# Side-chain edits in a minibinder against RsfS

The binder covers a surface of the cyanobacterial ribosomal silencing factor RsfS formed by a β-sheet and the loops and short helices beside it. Aromatic and aliphatic side chains make up much of this surface, with charged residues along its edges. The binder, 67 residues long, meets it with two helices.

Target sequence: MILNPNSPTPLQPPPTQPTAQPSSRELALTIAHTADDRKGGNILVLQVGDISYLTDFFIVVTGFSKTQVRAIAQAIVAATTEQFNRPPLRTEGMEDSSWVLLDYGDAIVHVLLPREREFYNLEAFWGHAEIIDFQAET

Starting binder sequence: SVEEANEFFVEKVEKKLEKIRELLEIIKTGSGEEALEAAERIYEKLRFILSLTEIHIGQLKEELEKQ

Backbone model:
């Protein structure tokens, strides 16, 4: 039957999804998995809410060219938007793509070239942060 | 080294500050919409600078503990 435009179609109630919004940890894990699927290197996920003034989760990803940095960042934005309706609140560095920041508020993502990353020993600096093994929590 | 990390940090922050100075001129001279857009871009750059600064402070603390 072709829908009759003069016949009211009963509307289903809106879906009662338990959450349309992920926890900050679920957001961080999705970001890390997306970066990994796009072959990002040295993916680091830190729970930093107790020691950072800026955010609750810190995700760092190495891209091995400006093209890959941009592609990883774009894939992350697409995944968080499609899965959670959560685009980043703000983005910096995408035009140059040597070091991109995606700011979700409760998570900050850095996607950067090896030359940008080499100056910092992030695992040792965040010694009081929990490093999340995102692959074990898949 | 500490010196190399400091030079990198200064270079990266100075580049962002130069863009912020340009955006401040837009705030002074632009329409309300241009000023809003410029302020949002400044905020993006400030978030980057703050996050890099937290990273850099951690690197300096690590290097000072080695002394």
């Amino acid at each position: 039957m072709i829908l009759n435009p003069n016949s009211p179609t009963p509307l289903q109630p809106p879906p009662t999804q338990p959450t349309a919004q992920p926890s900050s940890r679920e957001l961080a894990l999705t970001i890390a998995h997306t970066a990994d699927d796009r072959k990002g290197g040295n993916i680091l996920v830190l729970q930093v809410g107790d020691i950072s003034y800026l955010t609750d989760f810190f995700i760092v990803v190495t891209g091995f060219s400006k093209t890959q940095v941009r592609a990883i960042a774009q894939a992350i934005v697409a995944a968080t938007t499609e899965q959670f309706n959560r685009p980043p609140l703000r983005t910096e560095g995408m035009e140059d793509s040597s070091w991109v920041l995606l700011d979700y508020g409760d998570a900050i993502v850095h996607v950067l070239l090896p030359r940008e990353r080499e100056f910092y020993n992030l695992e040792a600096f965040w010694g009081h942060a929990e490093i999340i093994d995102f692959q074990a929590e898949t | 080294s500490v010196e190399e990390a400091n030079e990198f940090f200064v270079e990266k922050v100075e580049k962002k500050l130069e863009k912020i100075r340009e955006l401040l001129e837009i705030i002074k001279t632009g329409s309300g919409e241009e000023a809003l857009e410029a302020a949002e871009r400044i905020y993006e750059k400030l978030r980057f600078i703050l996050s890099l600064t937290e990273i850099h402070i951690g690197q300096l603390k690590e290097e000072l503990e080695k002394q």

All structures and effects described here are computed from models of the interface, not measured. Each variant is made from the working design, the best one up to that point, and compared with it. Edited residues always belong to the binder.

Variant 1. With Gly58 to Ala and Gln59 to Met, both in helix 2, predicted affinity increases. Gly58 only grazes target Phe125, whereas alanine rests against target Trp126. Met59 gives up the glutamine's hydrogen bond to the backbone of target Asn121, keeps target Tyr120 and adds Phe125. More nonpolar surface plausibly suits this aromatic patch, though neither edit can be credited alone. Both enter the working design.

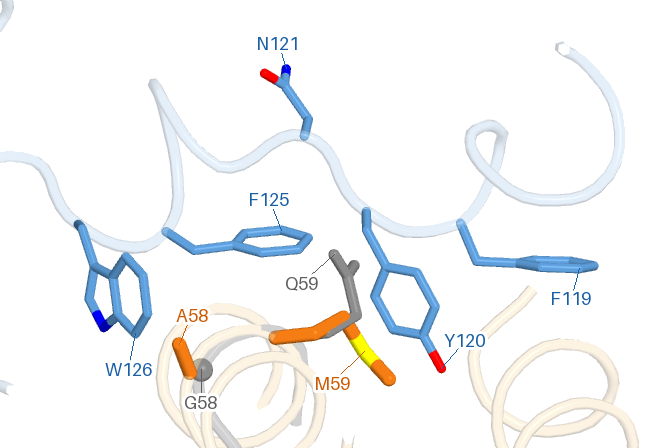
Gly58 to Ala and Gln59 to Met near target Tyr120, Asn121, Phe125 and Trp126, with old side chains gray, new ones orange and target residues blue. Only one of the repeated predictions is pictured each time, with dashes for its possible hydrogen bonds; only those that persist from model to model count as bonds in the text.

Variant 2. Tyr43 to Met and Leu52 to Ile, in helix 2, leave predicted affinity about the same. Methionine lies against target Arg90 as tyrosine does, while isoleucine keeps target Trp99 but loses Tyr120. The pair appears tolerated but is not carried forward.

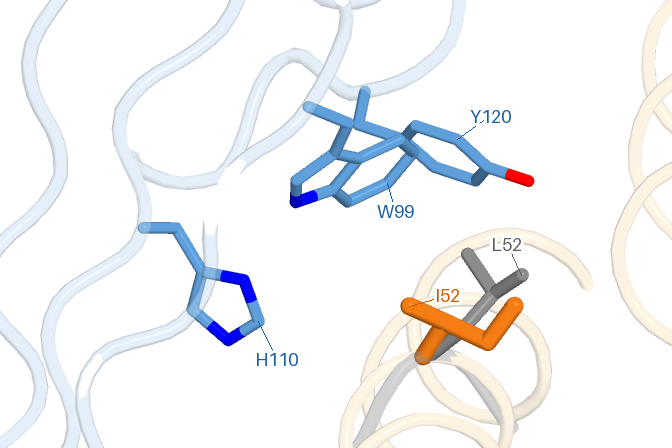
Leu52 to Ile beside target Trp99, His110 and Tyr120.

Variant 3. Ile55 to Phe, in helix 2, raises predicted affinity. Isoleucine contacts target His110, Tyr120 and Leu122; phenylalanine retains these and also reaches target Phe58, Trp99 and Trp126. The larger ring probably fills an aromatic pocket that isoleucine only partly occupies. Phe55 joins the working design.

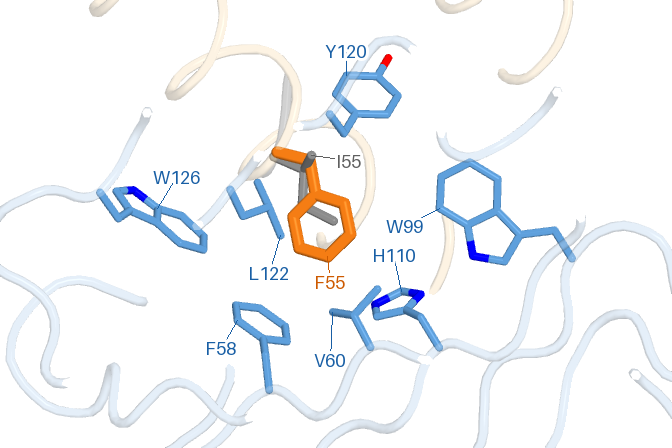
Ile55 to Phe among target Phe58, Trp99, His110, Tyr120, Leu122 and Trp126.

Variant 4. When Lys12 to Leu in helix 1 is combined with Phe55 to Leu in helix 2, computed binding goes down sharply. Leu12 cannot form the lysine's salt bridge with target Glu116 and only brushes target Trp99. Leu55 stays in the pocket but loses target His110 and Trp126. Either loss could account for the drop, and both edits are discarded.

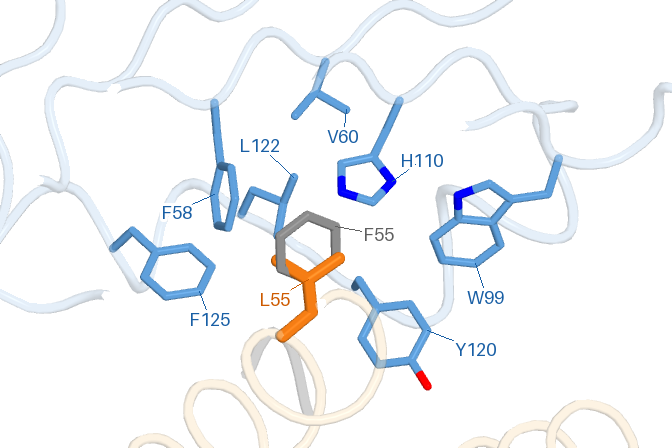
Phe55 to Leu among target Phe58, Trp99, His110, Tyr120 and Leu122.

Variant 5. Ala58 to Ser, in helix 2, is predicted to be harmful. Alanine in the working design sits against both target Phe125 and Trp126, while serine keeps only Trp126. A hydroxyl likely suits these rings less well than a plain methyl group, so Ala58 stays.

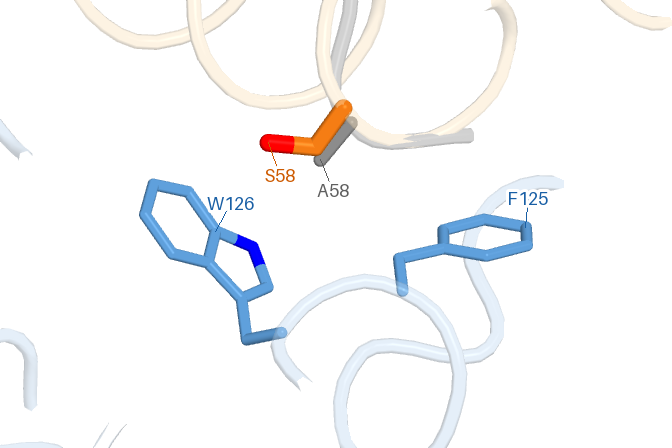
Ala58 to Ser next to target Phe125 and Trp126.

Variant 6. With Phe8 to Tyr, in helix 1, predicted affinity falls. Both rings contact target Trp99, Glu116 and Phe119, but tyrosine loses Tyr120. Binder Glu4 also leaves Phe119, and the salt bridge from binder Lys12 to Glu116 breaks. The added hydroxyl may crowd a snug site and shift the helix. Phe8 is retained.

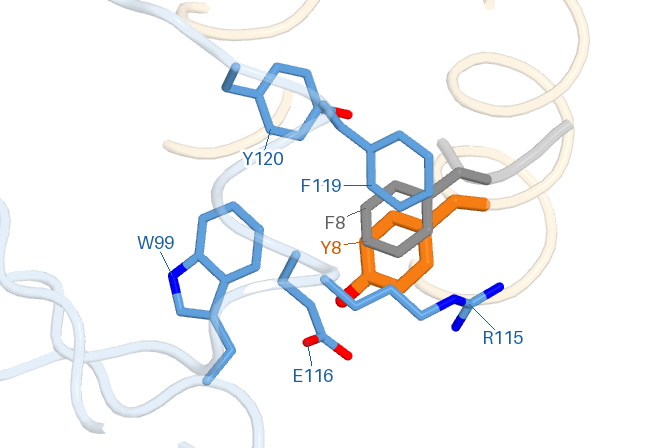
Phe8 to Tyr against target Trp99, Glu116, Phe119 and Tyr120.

Variant 7. Pairing Phe8 to Tyr with Glu44 to Arg, in helix 2, gives a lower predicted affinity than the working design. Tyr8 brings the same contact losses as before. Arg44 still lies against target Arg90 and removes a like-charge pairing with target Glu92, but it puts two positive side chains together. The tyrosine alone could explain the result, leaving the arginine's effect unclear. Neither is kept.

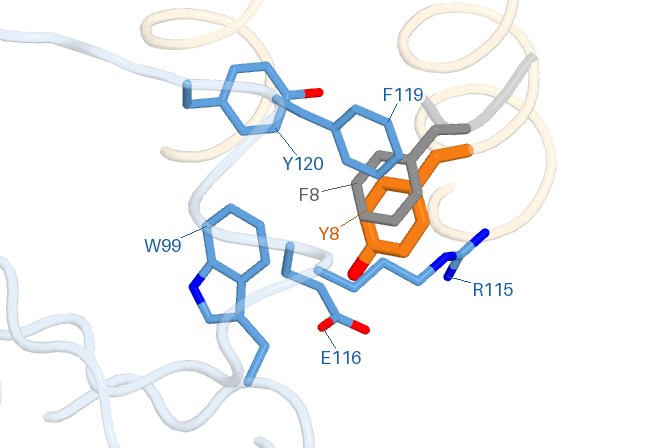
Phe8 to Tyr, from the paired edit, near target Trp99, Glu116, Phe119 and Tyr120.

Variant 8. For Ala5 to Asp, in helix 1, predicted affinity decreases steeply. Alanine sits against target Phe119, which aspartate hardly reaches. Binder Glu4 also loses Phe119, and binder His56 no longer packs against target Tyr120. A carboxylate is probably a poor match for this close nonpolar contact, and aspartate is also a weak helix former. The edit is dropped.

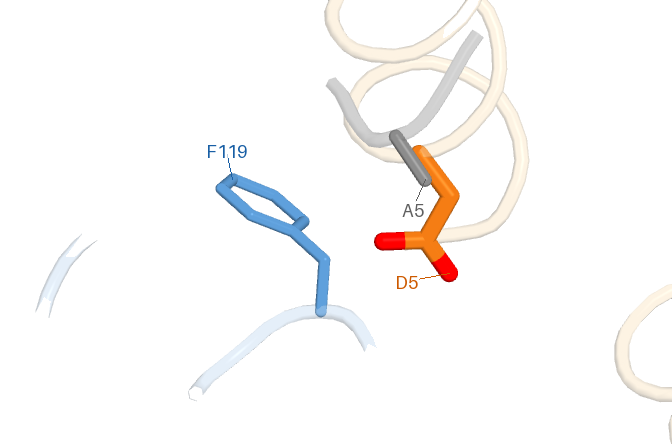
Ala5 to Asp beside target Phe119.

Variant 9. Lys12 to Ala in helix 1 and Glu54 to Phe in helix 2 together make predicted affinity much lower. Ala12 loses the salt bridge to target Glu116 and finds no steady partner. Phe54 lies against target Ile51, Ser52 and Phe58, but gives up the glutamate's hydrogen bonds to target Ser52 and the Tyr53 backbone. Binder Phe55 also loses target Trp126. The new packing apparently fails to repay the lost polar contacts, though the two edits cannot be separated. Both are set aside.

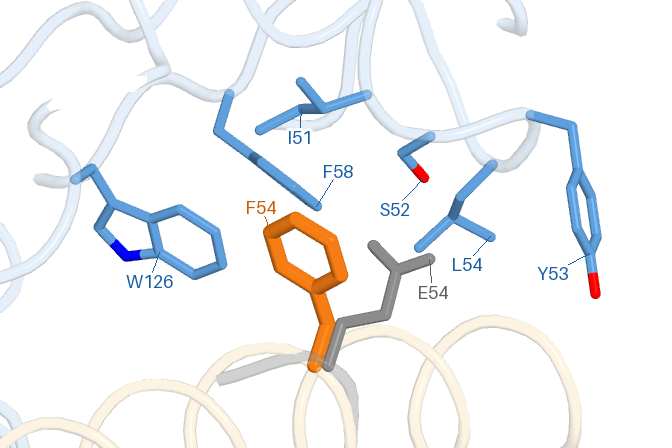
Glu54 to Phe near target Ile51, Ser52, Tyr53, Leu54 and Phe58.

Variant 10. With Ala5 to Met in helix 1 and Phe48 to Asp in helix 2, computed binding goes far down. The binder can no longer be placed reliably, so there are no new contacts to read. In the working design, Ala5 meets target Phe119 and Phe48 covers target Glu92, Trp99 and Leu101. A negative charge beside Glu92, in place of that ring, is a plausible cause, but methionine may contribute. Neither edit is adopted.

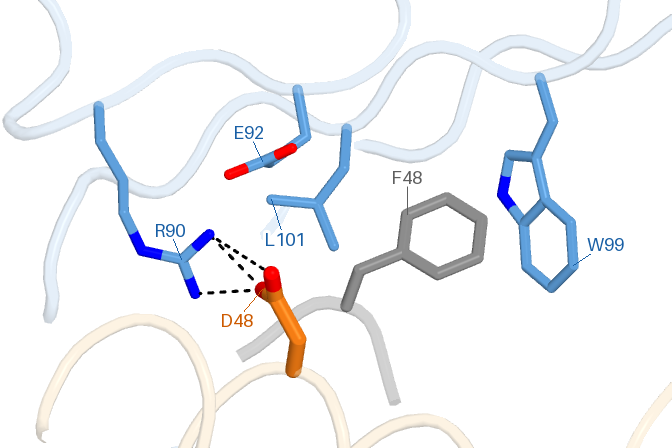
Phe48 to Asp, with target Arg90, Glu92, Trp99 and Leu101.

Variant 11. Ala5 to Glu, in helix 1, lowers predicted affinity. Glutamate makes only glancing contact with target Phe119 and Tyr120, while binder Glu4 loses Phe119 and binder Ala58 loses target Phe125. The penalty is smaller than with aspartate, perhaps because the longer side chain can turn its charge away. Ala5 remains.

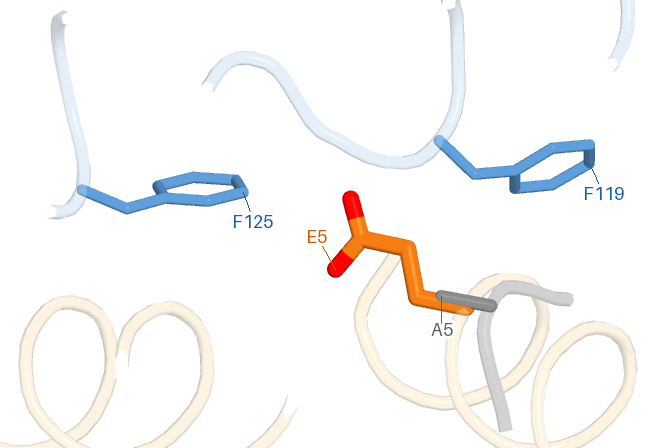
Ala5 to Glu, with target Phe119 and Phe125.

Variant 12. Phe9 to Leu, in helix 1, is predicted to be very harmful. Either side chain only skims target Tyr120, so direct contacts do not explain the loss. Nearby, binder Glu4 leaves target Phe119, and binder Lys12 trades its salt bridge with target Glu116 for a hydrogen bond to target Ser98. Phe9 may help hold helix 1 in position, and it stays.

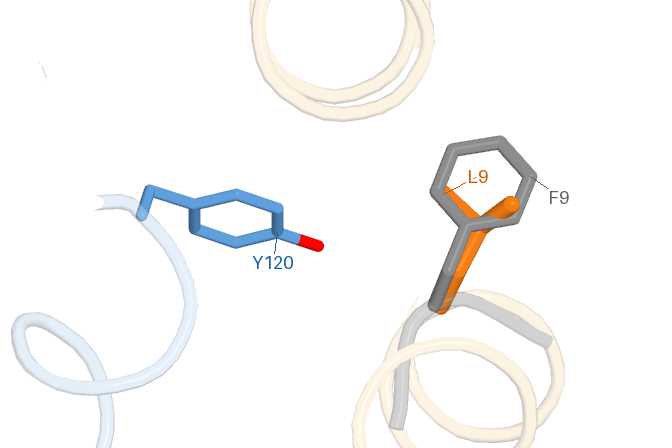
Phe9 to Leu near target Tyr120.

Variant 13. After Phe48 to Ile, in helix 2, predicted affinity falls steeply. The model again gives no dependable placement for the binder. Isoleucine is still hydrophobic, which suggests that covering target Glu92, Trp99 and Leu101 takes the reach and flat shape of a ring. Phe48 is kept.

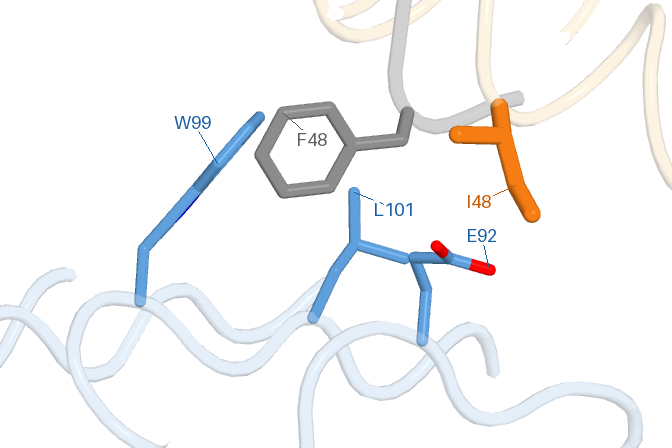
Phe48 to Ile, with target Glu92, Trp99 and Leu101.

Variant 14. Lys16 to Met, in helix 1, brings a large decrease in predicted affinity. Methionine lies against target Glu92 as lysine does, but cannot form the salt bridge. Binder Glu4 and Lys12 also lose target Phe119 and Glu116, respectively. The positive charge seems to anchor this helix, and Lys16 is retained.

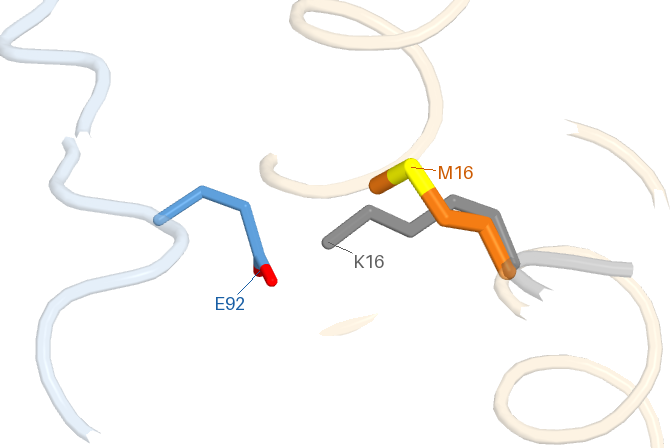
Lys16 to Met beside target Glu92.

Variant 15. With Leu50 to Ile and Glu54 to Gln, both in helix 2, predicted affinity is far lower. Ile50 preserves the contact with target Leu54. Gln54 loses the hydrogen bonds to target Ser52 and the Tyr53 backbone and only grazes that loop, and the bridge from binder Lys12 to target Glu116 also breaks. A carboxylate may be the better acceptor here, although the edit at 54 is not isolated. The working design is unchanged.

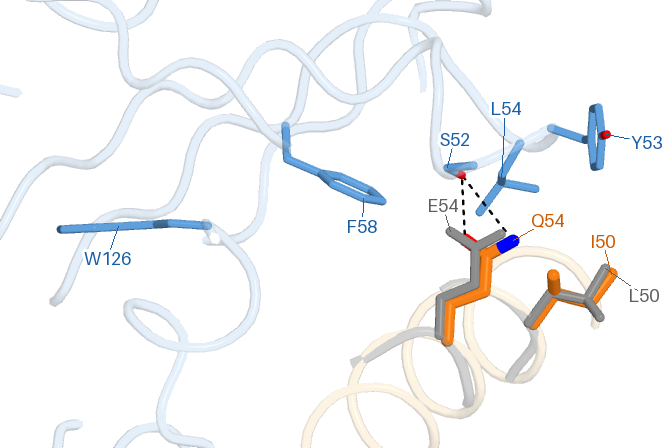
Leu50 to Ile and Glu54 to Gln near target Ser52, Tyr53 and Leu54.

Variant 16. For Glu44 to Asp, in helix 2, predicted affinity rises. Both acids lie against target Arg90 and close to the like charge of target Glu92, but only aspartate forms a salt bridge with Arg90. Binder Glu40 also gains a salt bridge and a backbone hydrogen bond with that arginine. The shorter side chain appears to let both acids engage it. Asp44 enters the working design.

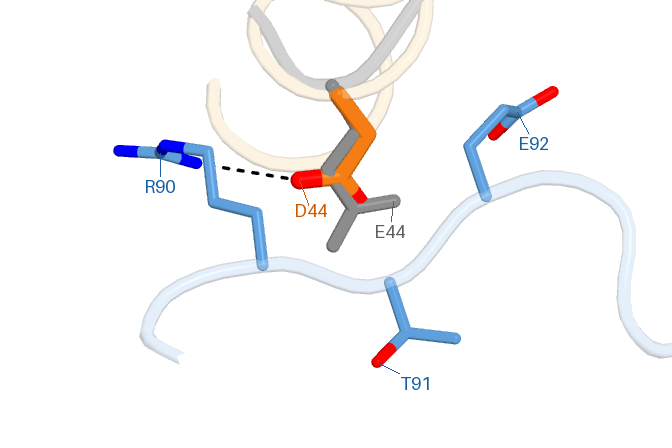
Glu44 to Asp near target Arg90, Thr91 and Glu92.

Variant 17. When Glu4 to Asp in helix 1 accompanies Asp44 to Glu in helix 2, computed binding goes down. Asp4 keeps the contact with target Phe119. Restoring Glu44 removes the salt bridges from binder positions 40 and 44 to target Arg90, and binder Arg47 now sits close to that like charge. Undoing the previous edit is probably enough to explain the loss. Neither change is carried forward.

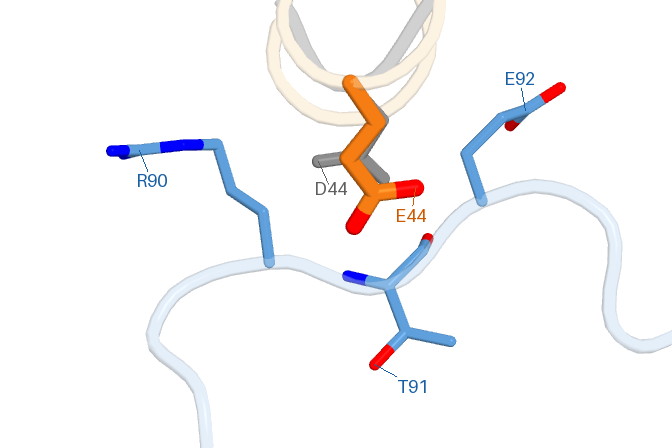
Asp44 to Glu near target Arg90, Thr91 and Glu92.

Variant 18. With Glu4 to Lys and Phe9 to Asn, both in helix 1, predicted affinity decreases sharply. Lys4 still rests on target Phe119, and Asn9, like phenylalanine, scarcely meets target Tyr120. The visible losses lie elsewhere: binder Glu40 releases target Arg90, and binder His56 loses its hydrogen bond to Tyr120. The result fits a supporting role for Phe9, though Lys4 may share the blame. Both edits are discarded.

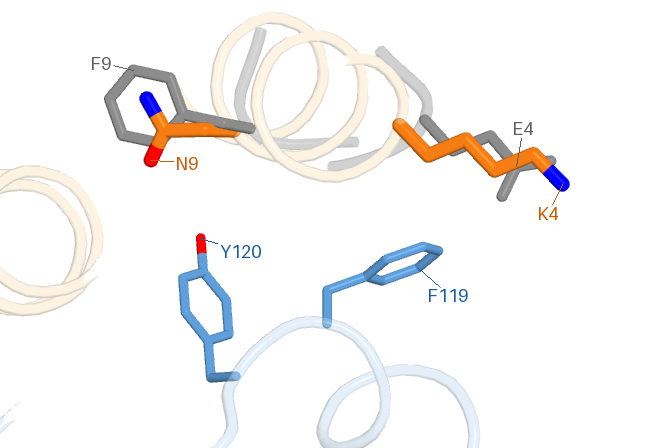
Glu4 to Lys and Phe9 to Asn near target Phe119 and Tyr120.

The best design overall is variant 16, which carries Glu44 to Asp, Ile55 to Phe, Gly58 to Ala and Gln59 to Met. Its predicted affinity is far higher than that of the starting binder, and its interface is modelled with confidence.

Final binder sequence: SVEEANEFFVEKVEKKLEKIRELLEIIKTGSGEEALEAAERIYDKLRFILSLTEFHIAMLKEELEKQ

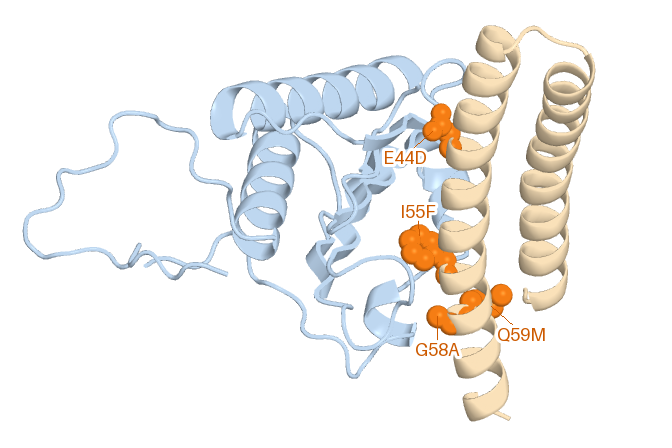
The final complex, with the target pale blue, the binder pale orange and side chains that differ from the start as orange spheres.

Against RsfS, the predictions favor phenylalanine at binder positions 8, 48 and 55, arranged around target Trp99, and at position 9, which seems to act indirectly. They favor alanine at 5 against target Phe119, and alanine at 58 with methionine at 59 on the patch formed by target Phe125 and Trp126. At the edges, they favor complementary charge: binder Lys16 for target Glu92, and binder Asp44 with Glu40 for target Arg90. Binder Lys12 for target Glu116 and binder Glu54 for the target Ser52 loop also look worth keeping, though each is edited only alongside another residue. The changes predicted to weaken binding, and so best avoided, are acids at position 5, hydroxyls at 8 or 58, smaller side chains in place of the phenylalanines, and loss of the charge at 16.